User: My target is an acyl dehydratase from Moraxellaceae. How does the starting minibinder sit on it?

Target: MSQTLDIKNLSIGMKADASHLITDTDVRAFAEVSKDYNPIHLDDDYAKSTSFGRRIAHGAMVASYFSSLFATKLPGPGCIYVAQETKFKKPVFIEDTVLVEIEVVDINIERKRVFFATRCLVNDVEVLSGKAEIYIP

Starting binder: GEELSPEEEALKERRARLQVEFMFLMGQAMLYIHKGDVPGFEKKYGAQWDQLLKEMAEAGMSPEMHS

Co-folded model of the target and the binder:
């Protein structure tokens, strides 16, 4: 289960996904770890006064879920990030469930590189999009 | 084509390395959070995280990601 797929066994169109409930506990713990104490993430009264209206998760927290997906599901342990681009489209709120998806869109076998489309959805709406380049030794 | 100066190439490569390290550390942070061990993350990665934030700032990058 914990083995990196051989790049020759990857195909364009291969996908993986995972769902994550965004909890108050996780957001507060992420603030402690990241040192990002912006009240938009932590203070209900502050967030209520903003255009968001409610507390939002750190964008970095949401984006971090791609890393676990690459490392555990596709292509698996031992792969190495080469590049990542991320575009945040909509806020993610406390108690949202985030669907994290990756899809192989290109493969360069000579350079041992795999290219992924990456996105996150909440209630079927894309909140985050991007792409990643992964090296498989 | 257009050529990047040696300084422009070096900055581009530095930013790429910093972005990769950022994604790695954030993934580790969430692993420790989900097992209920924030102090463990701080012990193992805290110094590396602090250094990364400093280097990202020097390279003109922001770790804050939001829409």
């Amino acid at each position: 289960m914990s083995q990196t797929l051989d790049i020759k066994n990857l195909s364009i169109g291969m996908k993986a996904d995972a769902s994550h409930l965004i909890t108050d506990t996780d957001v507060r713990a992420f603030a402690e770890v990241s040192k990002d104490y912006n009240p938009i993430h932590l203070d209900d009264d502050y967030a209520k006064s903003t255009s968001f209206g409610r507390r939002i998760a750190h964008g970095a927290m949401v984006a971090s879920y791609f890393s676990s997906l690459f490392a555990t599901k596709l292509p698996g342990p031992g792969c190495i990030y080469v590049a990542q681009e991320t575009k945040f489209k909509k806020p993610v709120f406390i108690e949202d469930t985030v669907l994290v998806e990756i899809e192989v869109v290109d493969i360069n076998i000579e350079r041992k590189r795999v290219f992924f489309a990456t996105r996150c959805l909440v209630n079927d709406v894309e909140v985050l999009s991007g792409k990643a380049e992964i090296y498989i030794p | 084509g257009e050529e990047l100066s040696p300084e422009e190439e070096a900055l581009k490569e530095r930013r790429a390395r910093l972005q990769v390290e950022f994604m790695f550390l954030m993934g580790q942070a969430m692993l420790y959070i989900h097992k209920g061990d924030v102090p463990g993350f701080e012990k193992k990665y805290g110094a590396q995280w602090d250094q990364l934030l400093k280097e990202m700032a020097e390279a003109g990058m922001s770790p804050e990601m939001h829409s």

Expert: The binder's first helix lays Val20, Met23, Met26, Met30 and Ile33 across a largely nonpolar target surface that includes Phe30, Val33, Met61, Tyr65 and Tyr81. Its second helix meets target Val33 through Lys35, and its tail passes target Asp36. All structures and binding effects here are predicted, and none is measured.

User: Binder Ser67 grazes target Phe88. Is the S67V variant worth pursuing for binding?

Expert: Not for binding, which is predicted to be about the same. Valine rests against target Pro91 without evident benefit, so the start remains the incumbent, the design to beat.

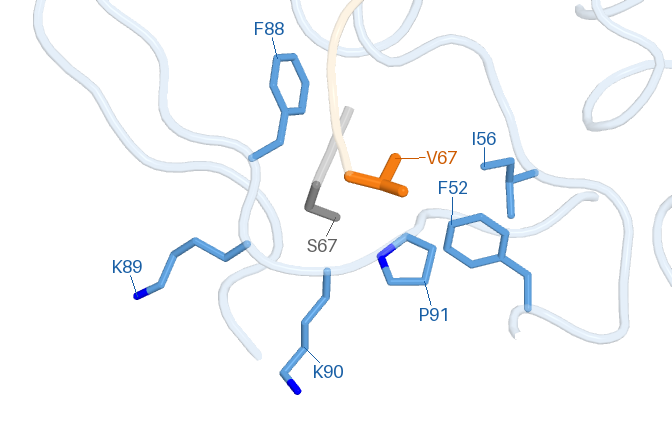
S67V near target Phe88 and Pro91, with the old side chain gray, the new one orange and target residues blue. Only one of the repeated predictions is pictured each time, with dashes for its possible hydrogen bonds; the description keeps to bonds found in a majority of the models.

User: Binder Ile33 contacts target Ala29, Phe30 and Val33, while binder Leu53 skims target Ser34. Does I33T/L53E bind more tightly than the incumbent?

Expert: No; predicted binding is far weaker, with no reliable placement. Both substitutions make nonpolar positions polar, and either could be responsible.

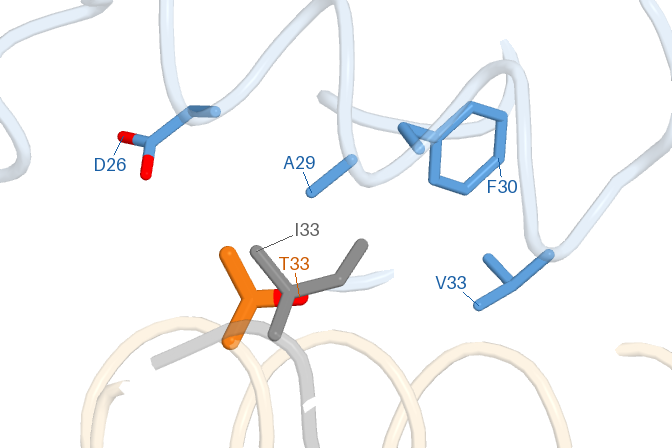
I33T beside target Ala29, Phe30 and Val33.

User: Binder Gln19 brushes target Gln84, and binder Met26 lies against target Phe30 and Ser64. How does Q19Y/M26E alter the interaction?

Expert: The modelled interaction is diminished, and the pose is uncertain. Burying a charge beside target Phe30 is a plausible cost, though the tyrosine may contribute.

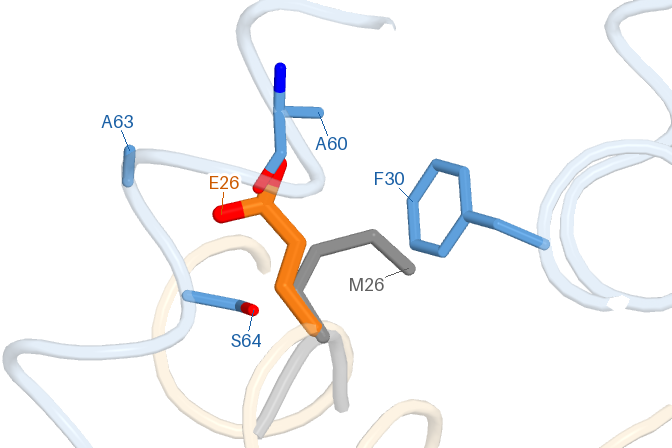
M26E beside target Phe30 and Ser64.

User: Binder Glu42 forms a salt bridge with target Lys35. Would I regret ordering E42K?

Expert: No, it improves predicted binding and becomes the incumbent. Lys42 pairs with target Glu32, which binder Val38 now also touches, while binder Trp49 loses its hydrogen bond to target Val33. Lysine may suit that acidic neighbor better than glutamate does.

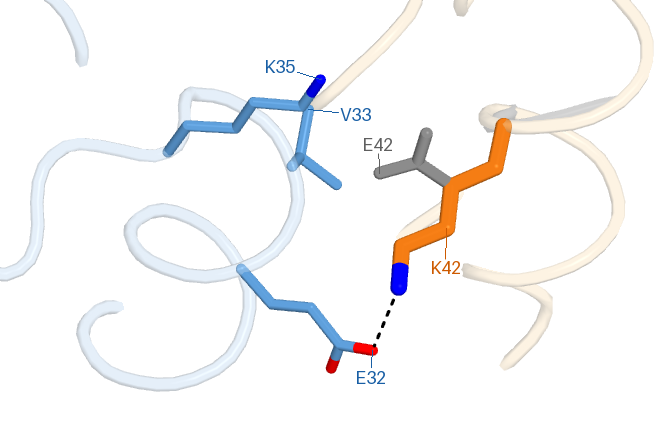
E42K with target Glu32, Val33 and Lys35.

User: Binder Met30 nestles among target Phe30, Met61 and Tyr65. M30F: keep or toss?

Expert: Toss; computed binding worsens. The ring keeps target Tyr65 but trades the other two for His20 and Ser68, and binder Val20 loses target Val82. A rigid ring probably cannot follow methionine's path.

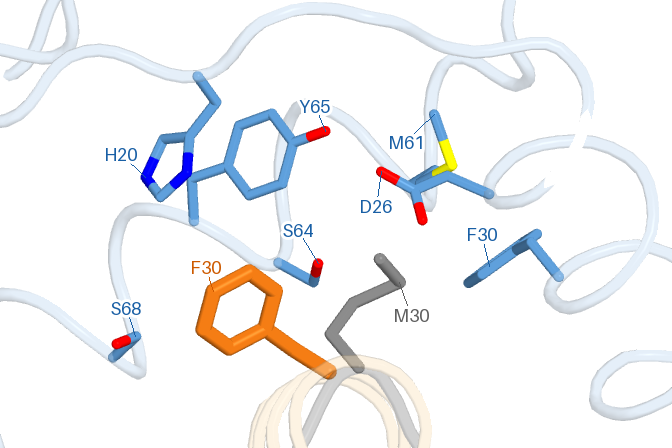
M30F among target His20, Phe30, Met61 and Tyr65.

User: In the incumbent, binder Met65 leans on target Phe88. Is M65F worth pursuing?

Expert: Not for binding; the prediction hardly moves. Phenylalanine meets target Phe30, Asp36, His58 and Ala60, with a backbone hydrogen bond to Gly59. The tail may simply exchange one resting place for another.

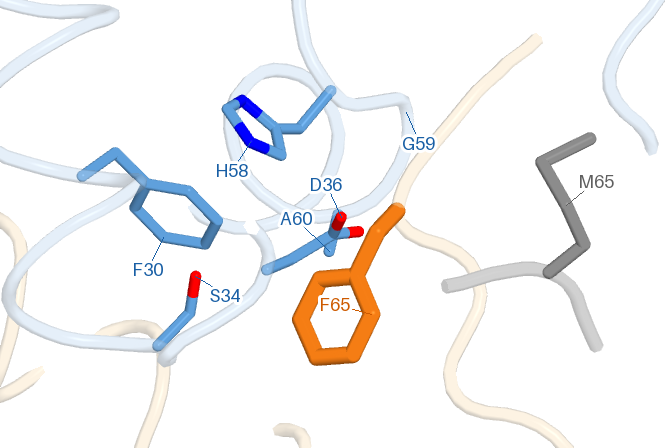
M65F near target Phe30, Asp36 and His58, with the old binder laid onto the new pose.

User: Binder Ile33 touches target Asp26, Ala29, Phe30 and Val33, while binder His66 has no lasting partner. Does I33N/H66T bind more tightly?

Expert: No; binding is expected to be much weaker, and no dependable pose emerges. This resembles the earlier candidate with a polar residue at binder position 33, though neither isolates that substitution.

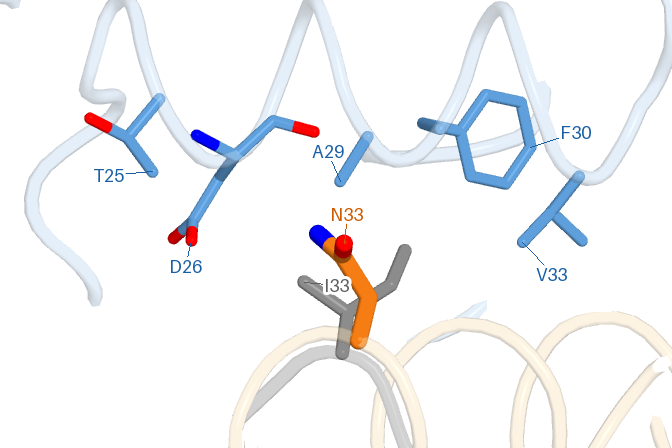
I33N near target Ala29, Phe30 and Val33, with the variant laid onto the earlier pose.

User: Binder Val20 contacts target Tyr81 and Val82, and binder Lys42 pairs with target Glu32. What does V20I/K42L do to the interaction?

Expert: The predicted interaction is diminished. Ile20 keeps the same partners, while Leu42 only grazes target Glu32 and Val33. The cost could be a salt bridge lost without compensation, or extra bulk at position 20.

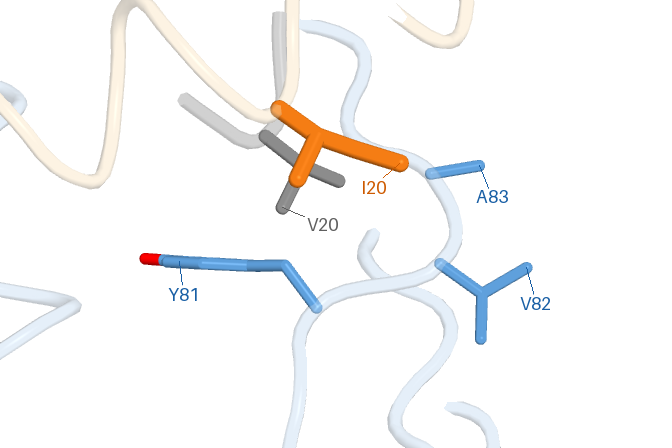
V20I beside target Tyr81, Val82 and Ala83.

User: Binder Ala16 makes no persistent target contact. Is A16F something I'd regret ordering?

Expert: Probably; modelled binding gets worse. The ring reaches target Val82, but binder Ile33 loses target Val33, suggesting that added bulk disturbs the helix's seating.

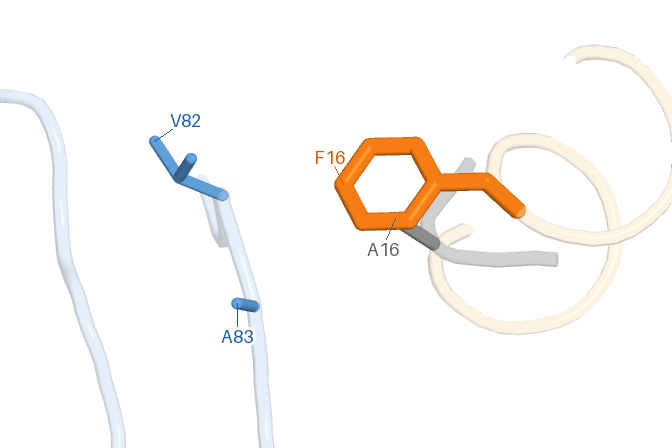
A16F near target Val82 and Ala83.

User: Binder Lys42 still bridges to target Glu32. K42Y: keep or toss?

Expert: Keep; predicted binding improves, making this the incumbent. Tyr42 only brushes target Glu32 and Val33, so its own contacts don't explain the gain. The first helix may settle differently: binder Val20, Met23 and Met26 gain target Ala83, Ser64 and Ser34 respectively, while Val20 loses target Val82 and binder Ile33 loses target Phe30 and Val33.

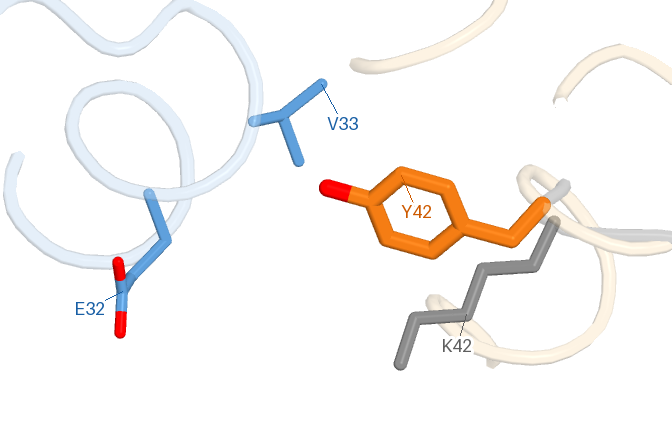
K42Y beside target Glu32 and Val33, with the old binder laid onto the new pose.

User: Binder Trp49 now hydrogen-bonds to target Val33's backbone and touches Ser34, while binder Glu64 lies against target Asp36. Is W49V/E64A worth pursuing?

Expert: Yes, it is predicted to bind better and becomes the incumbent. Val49 and Ala64 make only light contact with target Val33 and Asp36 respectively. Binder Val20 regains target Val82, while binder Phe22 and Met23 lose target Ala60 and Ser64. Relieving repulsion between the acids plausibly helps, but neither substitution is tested alone.

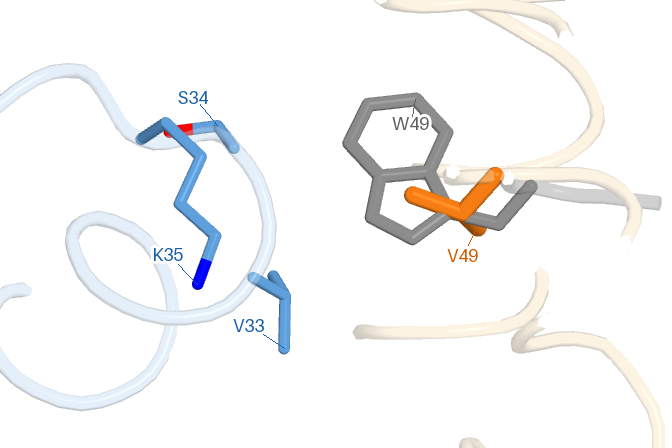
W49V beside target Val33, Ser34 and Lys35.

User: Binder Phe24 just reaches target Ser67. Does F24W bind more tightly than the incumbent?

Expert: No, computed binding is essentially unchanged, so the incumbent stays. Tryptophan remains equally peripheral. The binder's own Ser67 gains hydrogen bonds to target Asp36 and His41, perhaps offset by binder Met23 losing target Tyr81.

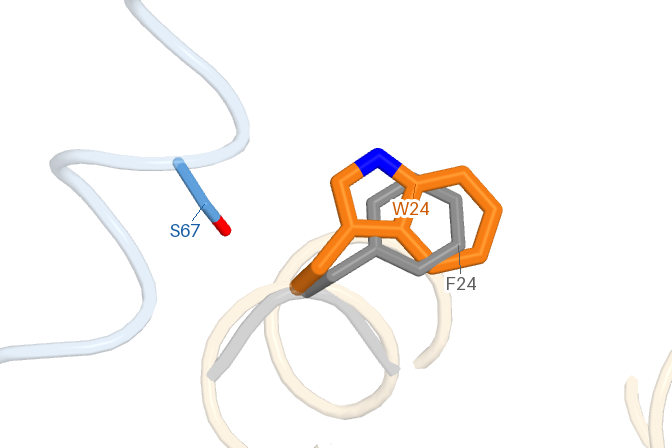
F24W near target Ser67.

User: Binder Met30 contacts target Asp26, Phe30, Met61 and Tyr65, and binder Phe41 covers target Val33. How does M30I/F41D alter the interaction?

Expert: It is greatly diminished in the prediction, with no trustworthy pose. Branched isoleucine may fit poorly, and aspartate puts charge beside a nonpolar patch, but their effects can't be separated.

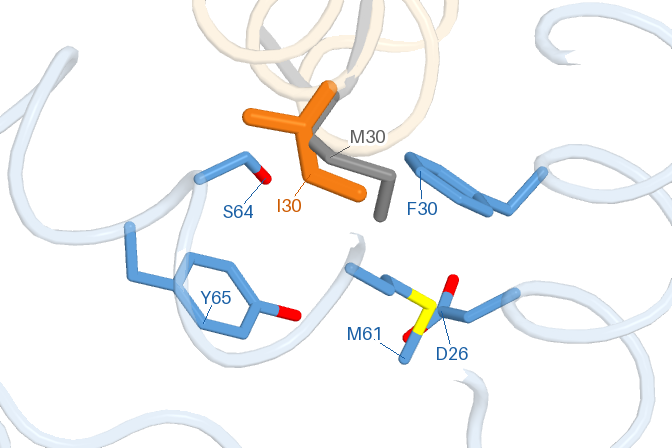
M30I among target Phe30, Met61 and Tyr65.

User: Binder Val20 sits against target Tyr81, Val82 and Ala83. Would I regret V20Q?

Expert: Probably; predicted binding gets worse. Glutamine touches target Val82 and hydrogen-bonds to its backbone but loses the other two partners. That bond apparently doesn't repay the lost nonpolar packing.

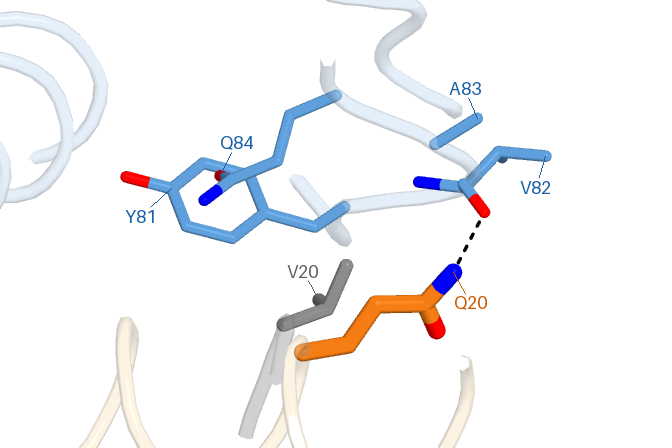
V20Q beside target Tyr81, Val82 and Ala83.

User: Binder Phe41 rests on target Val33. F41Y: keep or toss?

Expert: Either; modelled binding is about the same, and the incumbent retains phenylalanine. Tyrosine covers the same target residue, so its hydroxyl seems to add little.

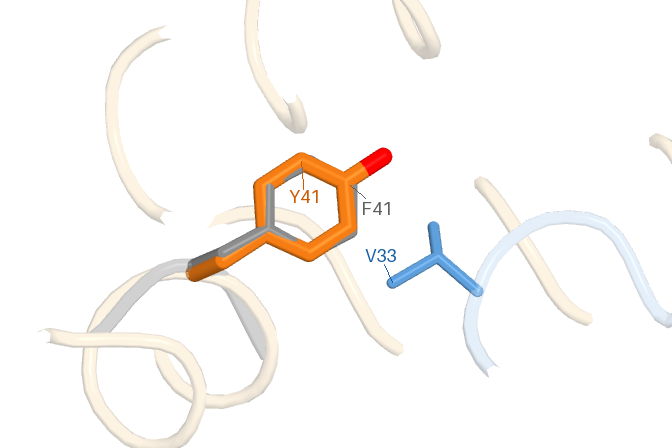
F41Y beside target Val33.

User: Binder Gly27's backbone hydrogen-bonds to target Ser68. Is G27A worth pursuing?

Expert: No, it is predicted to bind worse. Alanine meets target Ser64, while binder Val20, Met23 and Leu31 lose target Val82, Tyr81 and Ser68 respectively. Even a methyl group may prop the helix away.

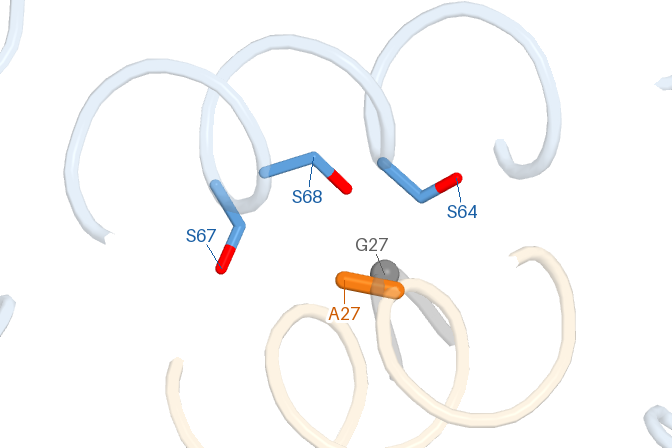
G27A near target Ser64, Ser67 and Ser68.

User: Binder Met30 occupies its site by target Phe30, Met61 and Tyr65, and binder Pro63 touches target Ser34. Does M30R/P63F bind more tightly?

Expert: No; computed binding is far weaker, and the placement is unresolved. Arginine would bring charge into a mostly nonpolar site, while replacing proline could also disturb the tail.

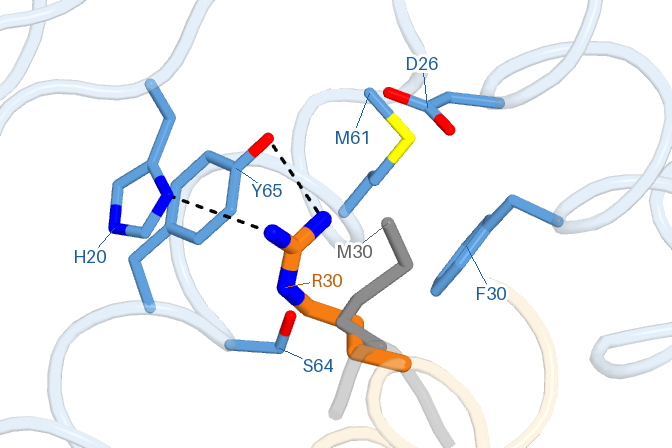
M30R among target Asp26, Phe30, Met61 and Tyr65.

User: With binder Met30 in that same site and binder Phe41 on target Val33, how does M30Y/F41D alter the interaction?

Expert: The predicted interaction is greatly diminished, leaving no reliable contacts to read. Tyrosine may fit poorly, as phenylalanine seems to at position 30, and aspartate again removes the ring covering target Val33.

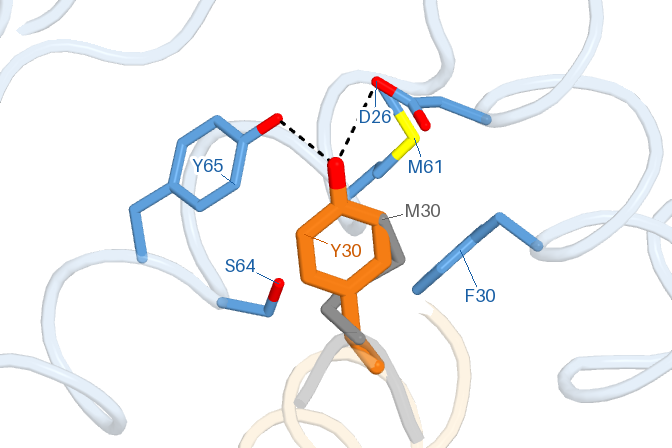
M30Y among target Phe30, Met61 and Tyr65.

User: Which candidate comes out best, and what does this target want?

Expert: The best carries E42Y/W49V/E64A relative to the start. It is predicted to bind far better, with a confidently modelled interface.

Final binder: GEELSPEEEALKERRARLQVEFMFLMGQAMLYIHKGDVPGFYKKYGAQVDQLLKEMAEAGMSPAMHS

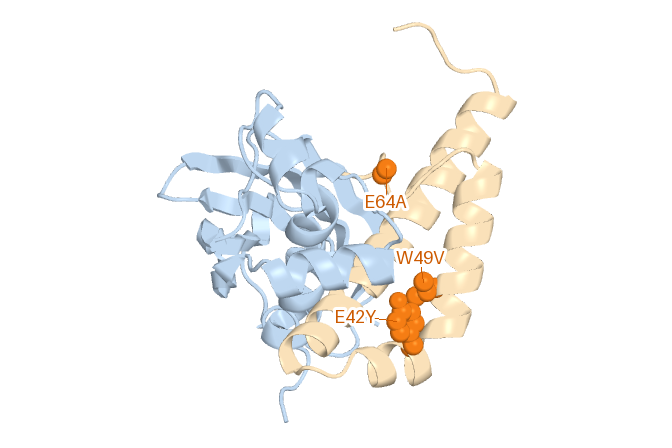
The final complex, with the target pale blue, the binder pale orange and side chains that differ from the start as orange spheres.

The predictions favor a closely seated, mostly nonpolar first helix. Binder Val20 offers a compact side chain to target Tyr81 through Ala83, and binder Met23 and Met26 reach target Tyr81 and Phe30 respectively. Flexible binder Met30 fits among target Phe30, Met61 and Tyr65. Binder Gly27 allows a close approach, Ile33 supplies nonpolar packing, and His34 hydrogen-bonds to target Asp26 and Tyr65.

Elsewhere on the binder, they favor phenylalanine or tyrosine at 41 and tyrosine at 42, both against target Val33 in the final model. They also favor Val49 together with Ala64, which leaves a neutral side chain beside target Asp36.

They argue against rings at binder positions 16 and 30, added bulk at 27 and glutamine at 20. Charge at 26, 30 or 41 and polar residues at 33 also look unfavorable, though that evidence comes only from paired substitutions.